Antibody Fv design against a RidA family protein from Pseudomonadota

The surface that the binder covered on this RidA family protein was a helical stretch rich in charged side chains, together with the loops beside it. All structures and effects on binding described here were computed, and none was measured in an experiment.

Target sequence: MGKKVLQPASVQAKGSYSPGWEVSGGRIIYVAGQIPWDAEGRTVAKGDVAGQTRQVFENIRAVLAEAGATLDDVVKITVFAADIRYRDEINRVRTETFKPPYPASTQVAVAALVDPEWLVEIEAVAFVPD

Starting Fv, heavy and light variable domains: VH: EVKLEESGGGLVQPGGSMKLSCAASGFTLSDYTIDWVRQSPEKGLEWVAEILSKDNGYAIHYAESVKGRFTVSRDDSKSSVYLQMNSLRAEDTGIYYCSGYGEKYWGQGTLVTVSA VL: QVVLTQSPGIMSASPGEKVTITCSASSSVRFMYWFQQKPGTSPKLWIYSTSNLVSGVPARFRGSGSGTSYSLTISRMEAEDAATYYCQQYNIYSETFGGGTKLEIK

Computed backbone of the complex, before any changes:
């Protein structure tokens, strides 16, 4: 029971993500998409993709802490970028934030985020074994 | 300090070949996409090719005007990207830049002249 | 392929004057990028994703627009702003640049 990385021989995974995670016998924690807000609801690190991504992960960390979880418990993220050109800067922050084995991941550019000041939004799924 | 430096330009005959190098320092090259862009008085700035980061599988894209003639490669252990140019034409004449880190950083360029 | 048309091709402005440079796309694009280039130097990314200033770019610069119509605005011209400005669009498989606008100081 617990969590296990899925890495079939036929699936390449050379980046800051795992192809899959299997989880059982524990708590699943869903974290709503986080945006680069501070505690007062102000956009931080305006124009700074890496800075905004760091703030988004700090917001995810804060939500996880309410469940007694940490970023080490994250098994899946979905990254919504305002522009696909941000991919390299976002990936660098992901590598700084997570330890191998990395969460499963989706990264896409979207038509818009709710506020044009937000360059990135990330949702997460975490798992804590019993 | 982030730095990109192109080299390998010069004079070449039509139909000839030339290899350009882009040397990177001050950042980990495998984390970043590198683009080749050229500039001429007639066409202005023209994108040539890109090679994506390790996290994106080193995927490569080419402008239609160079497909089949140009090849991009990278050697992250030497912190370098290369542009192999074959079957060169007069229209390929220009200053060739490499750019990276979200196109924030550009080298100084290397001149390629294709002339009989 | 998206064709970008910049207007005007050349313009002059006096110190303190408002400057507007336009970039029209042949089909709708999501974002416009702007580059500044001075003689003898390489292009520099100036504005990304339509309206975001690169760190170190003076606050008098502004990018705006959507769809097929984009602009770069300088609220008050300064001598150091004299340069050629290029617009650029990007998609996963290609980029195209506008033909440039040469901005001169009077």

Binder residues carry the prefix H: (heavy) or L: (light), and residues without a prefix belong to the target. Numbering runs sequentially along each chain, not by an antibody scheme.

Trial 1. The mutations H:p.Leu52Phe, H:p.Asp55Leu, L:p.Arg30Lys and L:p.Tyr90Met made predicted binding far weaker than for the starting design. The variant could not be placed reliably on the target, so only the old contacts offered clues. In CDR-H2, H:Leu52 had rested against Arg87, and H:Asp55 had hydrogen-bonded to Ser16. L:Arg30 had bonded to the backbone of Ala82, Val110 and Ala111, while L:Tyr90 in CDR-L3 had lain against Ile84 and Arg85 and bonded to Arg87. Leucine and methionine lack the polar ends of the residues they replaced, which may have contributed to the loss.

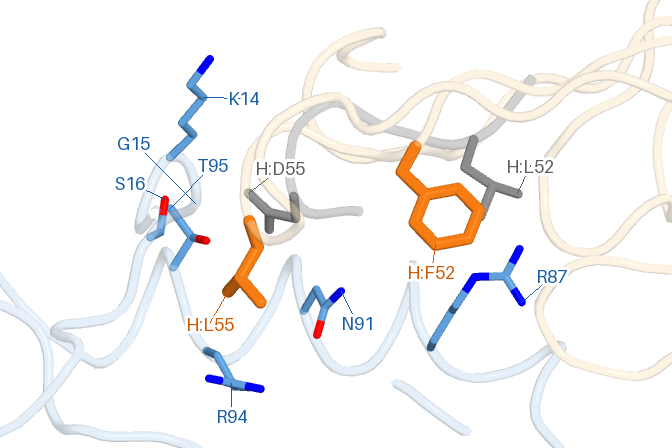
H:p.Asp55Leu and H:p.Leu52Phe near Gly15, Ser16, Arg87 and Asn91, with old side chains in gray, new ones in orange and target residues in blue. The close-ups each come from a single predicted structure, whose polar contacts are dashed; the description keeps to bonds found in a majority of the models.

Trial 2. With H:p.Glu50Asp, L:p.Arg30Ser, L:p.Phe31Gly and L:p.Tyr90Thr, the design came out far behind the starting one in the prediction. No dependable complex emerged. H:Glu50 had only grazed Arg87, but L:Phe31 had covered Ala82 and Asp83, next to the contacts of L:Arg30 and L:Tyr90. Shrinking these light-chain side chains together probably removed too much of the contact surface.

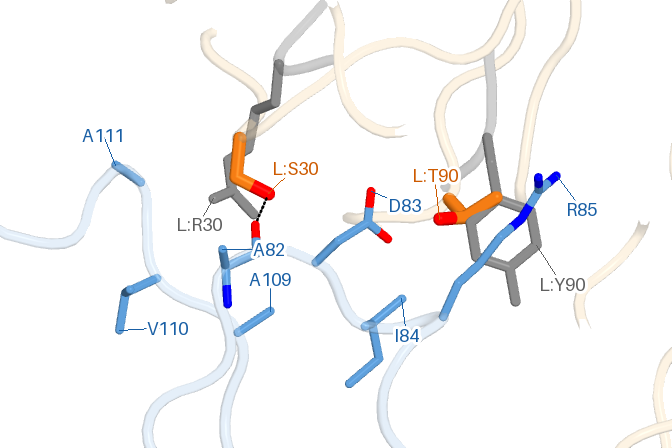
L:p.Arg30Ser and L:p.Tyr90Thr beside Ala82, Ile84, Arg85 and Ala111.

Trial 3. Pairing H:p.Glu50Ile with L:p.Ser49Thr left the Fv much less likely to bind, by the model, and the starting design stayed in place. L:Ser49 in CDR-L2 had hydrogen-bonded to Asp83 and Tyr86. Threonine keeps the hydroxyl but adds a methyl group that may have crowded the site, while isoleucine removed a negative charge near Arg87. With the variant's position uncertain, neither explanation could be checked.

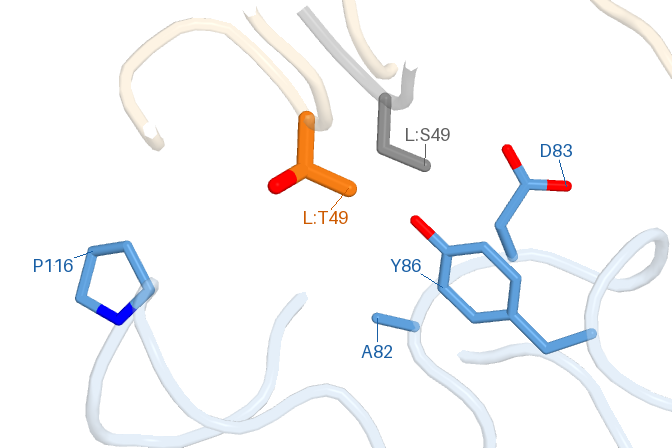
L:p.Ser49Thr next to Asp83 and Tyr86.

Trial 4. After H:p.Gly102Ala, L:p.Phe31Lys and L:p.Asn52Lys, predicted binding was stronger, and this variant became the best design so far. L:Asn52 had only brushed Tyr86 and Leu119, whereas the longer lysine lay against Leu119 and hydrogen-bonded to the backbone of Pro116. H:Ala102 in CDR-H3 made slight contact with Arg85, where glycine had made none that lasted. L:Lys31 gave up the phenylalanine's close fit but put a positive charge near Asp83.

Elsewhere, H:Ser53 gained a hydrogen bond to Asp88, while H:Leu52 lost its packing with Arg87, L:Arg30 its bond to Ala82 and L:Tyr48 its packing with Gly47. The new hydrogen bonds may have outweighed these losses, but no mutation could be credited alone.

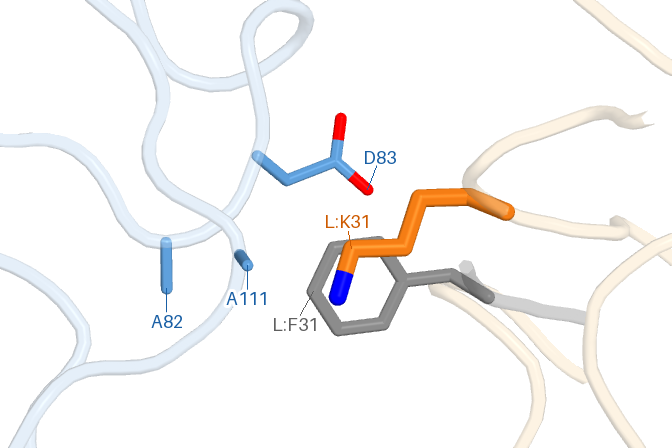
L:p.Phe31Lys near Ala82, Asp83 and Ala111.

Trial 5. Adding H:p.Gly57Tyr and H:p.Glu103Lys put the design far behind the trial 4 design in the prediction. The model found no convincing arrangement for the complex. H:Glu103 had formed a salt bridge with Arg85, so lysine would have set like charges together. H:Gly57 had been just within reach of Lys14, and a bulky ring there may also have disturbed CDR-H2.

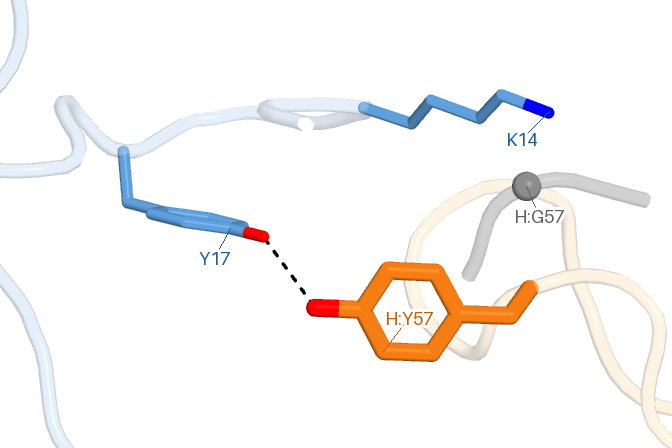
H:p.Gly57Tyr near Lys14 and Tyr17.

Trial 6. The combination of H:p.Thr33Ile, H:p.Asp55Gly, H:p.Tyr101Asn and L:p.Tyr90Ala was far less likely to bind, by the model, than the best design so far. H:Thr33 had hydrogen-bonded to Asp88 through both side chain and backbone, and H:Asp55 had bonded to Ser16 and Asn91. H:Tyr101, which began bonded to Arg92, had by then shifted to Glu89. Stripping polar groups from H:Thr33, H:Asp55 and L:Tyr90 at once plausibly explained why no reliable binding position remained.

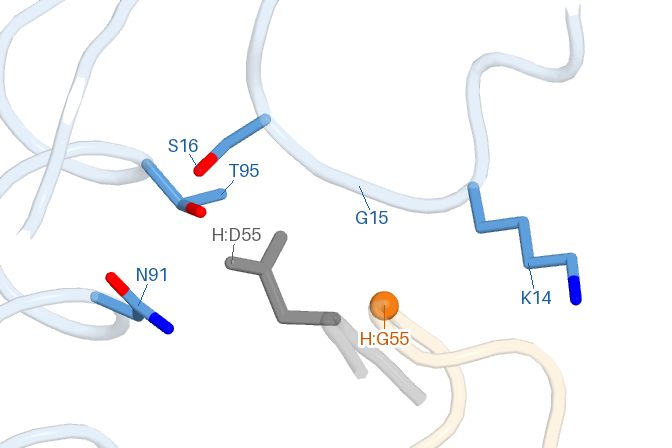
H:p.Asp55Gly near Gly15, Ser16 and Asn91, with the variant laid onto the earlier design's pose.

Trial 7. Predicted binding became far weaker with H:p.Glu103Pro, L:p.Tyr33Arg and L:p.Tyr90Phe, and the set was dropped. All of the replaced residues had touched Arg85, and L:Tyr33 in CDR-L1 had also hydrogen-bonded to Asp83. Arginine there might have repelled Arg85, proline might have distorted CDR-H3, and phenylalanine lacked the hydroxyl for bonding to Arg87. These remained inferences, since the variant had no trustworthy placement.

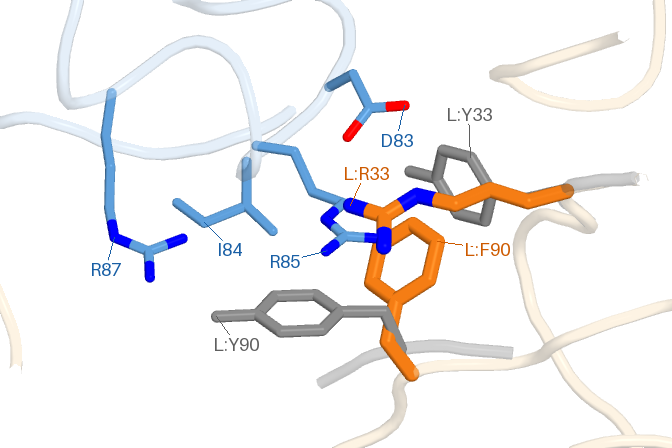
L:p.Tyr90Phe and L:p.Tyr33Arg around Asp83, Ile84, Arg85 and Arg87, with the variant laid onto the earlier design's pose.

Trial 8. A variant carrying H:p.Asp55Asn, L:p.Tyr48Ala, L:p.Ser49Ala and L:p.Tyr90Thr came out far behind the best design so far in the prediction. Its position on the target was unresolved. The framework residue L:Tyr48 had leaned on Tyr86, and L:Ser49 had bonded to Asp83. Asparagine could in principle have kept hydrogen bonds like those of H:Asp55, so the smaller light-chain side chains were a plausible cause, though not a proven one.

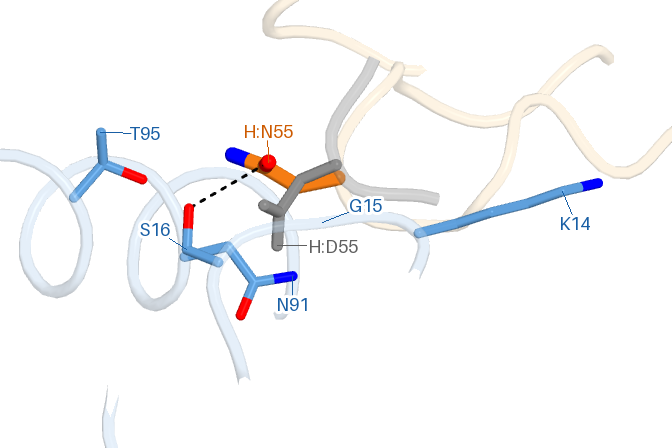
H:p.Asp55Asn near Gly15, Ser16 and Asn91.

Trial 9. H:p.Tyr101Lys and H:p.Glu103Ala together made the Fv more likely to bind, by the model, and both joined the trial 4 mutations in the best design so far. The tyrosine's packing and hydrogen bond with Glu89 gave way to a lysine salt bridge. H:Tyr32 in CDR-H1 also gained a hydrogen bond to Glu89 and closer contact with Glu89 and Arg92.

H:Ala103 retained only slight contact with Arg85, and the salt bridges to that arginine from both H:Glu103 and L:Glu95 disappeared. They were evidently dispensable here, perhaps because the fit around Glu89 compensated. The trouble in trials 5 and 7 may therefore have come from the particular replacements or their companion mutations, more than from losing the glutamate.

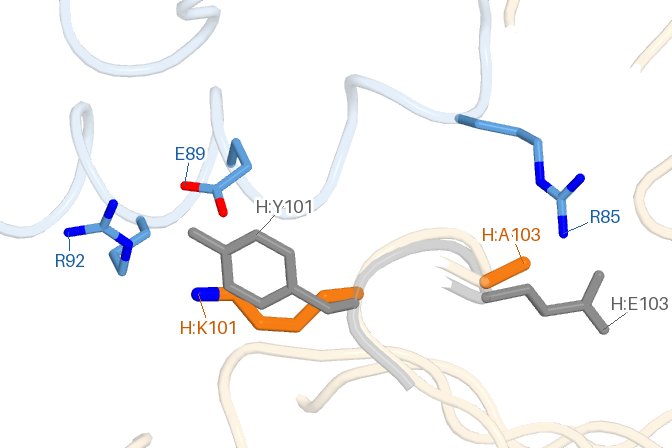
H:p.Tyr101Lys and H:p.Glu103Ala with Arg85, Glu89 and Arg92.

Trial 10. Introducing H:p.Tyr32Arg, H:p.Ser53Tyr, L:p.Lys31Arg and L:p.Tyr33Glu gave far weaker predicted binding than the trial 9 design. The model could not settle on a complex. H:Tyr32 had stretched across Asp88, Glu89 and Arg92, bonding to both an acid and a base, as a neutral hydroxyl can. Arginine there risked repelling Arg92, just as L:Glu33 risked repelling Asp83. Tyrosine may also have been too large to replace H:Ser53 beside Asp88, while L:Lys31 had had little contact to lose.

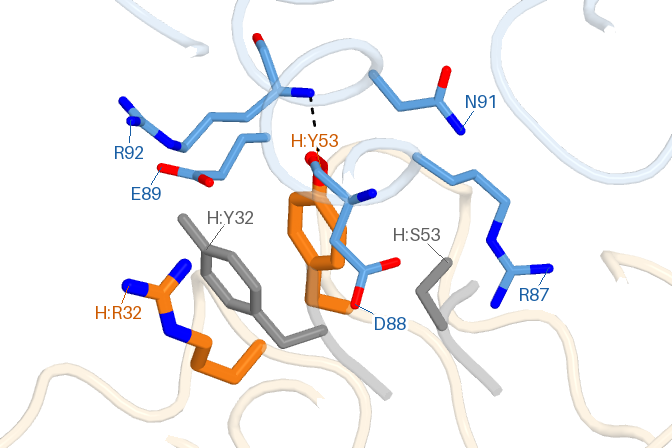
H:p.Tyr32Arg and H:p.Ser53Tyr near Asp88, Glu89 and Arg92.

Trial 11. With H:p.Asp31Ile, H:p.Tyr32Asn, H:p.Lys54Asp and L:p.Ser49Tyr, the design was much less likely to bind, by the model, and was set aside. H:Asp31 had lain against Arg92, and H:Lys54 had only skimmed Lys14 and Gly15. There was no credible complex to inspect, but asparagine was probably too short to do the work of H:Tyr32, and tyrosine too bulky for the place of L:Ser49 at Asp83.

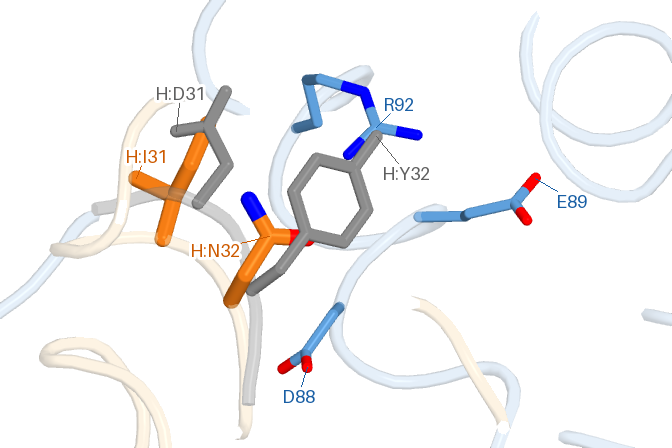
H:p.Tyr32Asn and H:p.Asp31Ile near Asp88, Glu89 and Arg92.

Trial 12. The set H:p.Tyr32Ile, H:p.Ser53Ala, H:p.Ala103Ile and L:p.Ser49Thr fell far behind the best design so far in the prediction. H:Ile32 and H:Ala53 only grazed Asp88, and the hydrogen bonds of their predecessors to Asp88, Glu89 and Arg92 were gone. L:Thr49 touched Asp83 without bonding to it, despite its hydroxyl, and H:Asp31 lost its packing with Arg92. H:Ile103 and H:Ala102 pressed against Arg85, and the L:Glu95 salt bridge returned, but these gains apparently could not replace the hydrogen bonds.

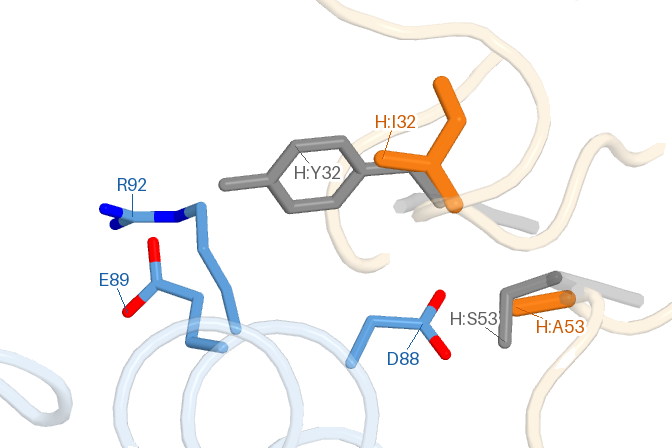
H:p.Tyr32Ile and H:p.Ser53Ala beside Asp88, Glu89 and Arg92.

Trial 13. H:p.Ser53Val and H:p.Asn56Leu made predicted binding much weaker, and neither was kept. Valine sat against Asp88 where serine had hydrogen-bonded to it. Leucine rested on Arg87, where asparagine had lightly touched Arg87, Asp88 and Asn91. H:Tyr32 lost its bond to Glu89 and H:Asp55 its packing with Asn91, although H:Ala102 and L:Glu95 again engaged Arg85. Covering charged groups with hydrocarbon probably cost them water without supplying a polar partner.

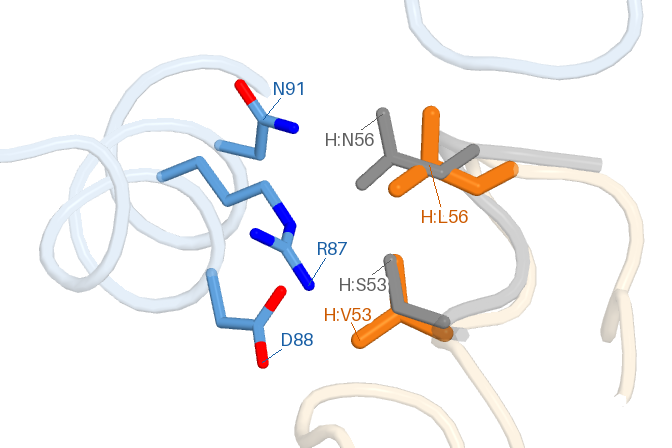
H:p.Asn56Leu and H:p.Ser53Val near Arg87, Asp88 and Asn91.

Trial 14. With H:p.Asp31Tyr, L:p.Arg30Phe, L:p.Tyr48Ser and L:p.Tyr93Asn, the design came out ahead of the trial 9 design in the prediction, and all were kept. H:Tyr31 preserved the contact with Arg92 and extended it to Thr95, as suits a broad ring lying along a helix. H:Ala102 settled against Arg85, and L:Tyr33 against Asp83. L:Ser48 gave up the contact with Tyr86, suggesting that the loss of this ring had not been the main problem in trial 8. Light-chain positions 30 and 93 had no lasting target contact before or after, so contacts did not explain any part they played.

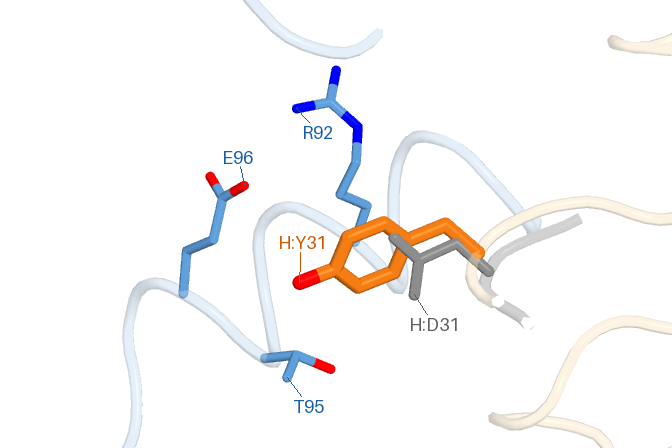
H:p.Asp31Tyr near Arg92, Thr95 and Glu96.

The best design overall combined the mutations of trials 4, 9 and 14. Its predicted binding was far stronger than that of the starting design, and its interface was modelled with confidence.

Final Fv: VH: EVKLEESGGGLVQPGGSMKLSCAASGFTLSYYTIDWVRQSPEKGLEWVAEILSKDNGYAIHYAESVKGRFTVSRDDSKSSVYLQMNSLRAEDTGIYYCSGKAAKYWGQGTLVTVSA VL: QVVLTQSPGIMSASPGEKVTITCSASSSVFKMYWFQQKPGTSPKLWISSTSKLVSGVPARFRGSGSGTSYSLTISRMEAEDAATYYCQQYNINSETFGGGTKLEIK

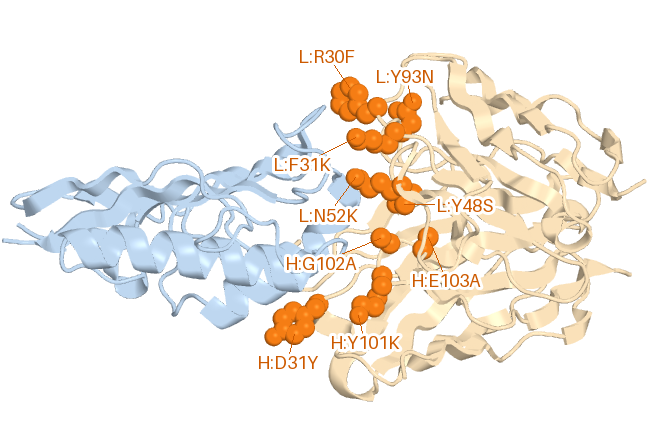
The whole final complex, with the target in pale blue, the binder in pale orange and side chains that differ from the start as orange spheres.

The predictions favored a binder that met the charged stretch from Asp83 to Arg92 with hydroxyl groups and tyrosine rings. On the heavy chain, this meant H:Tyr32 across Asp88, Glu89 and Arg92, the small hydroxyl side chains of H:Thr33 and H:Ser53 at Asp88, and the polar H:Asp55 at Ser16. On the light chain, it meant L:Tyr33 and the small L:Ser49 at Asp83, L:Gln88 bonded to Arg85, and L:Tyr90 spanning Ile84, Arg85 and Arg87. The favored additions were lysines reaching Glu89 (H:Lys101) and the Pro116 backbone (L:Lys52), a small H:Ala102 against Arg85, and an aromatic H:Tyr31 over Arg92 and Thr95.

The predictions disfavored variants that traded hydrogen bonds for hydrophobic contact, enlarged the interface serines, or brought like charges together. Salt bridges to Arg85 and the ring of L:Tyr48 appeared optional. Because every trial changed several residues, these preferences were inferred from combinations, and none was established for a position alone.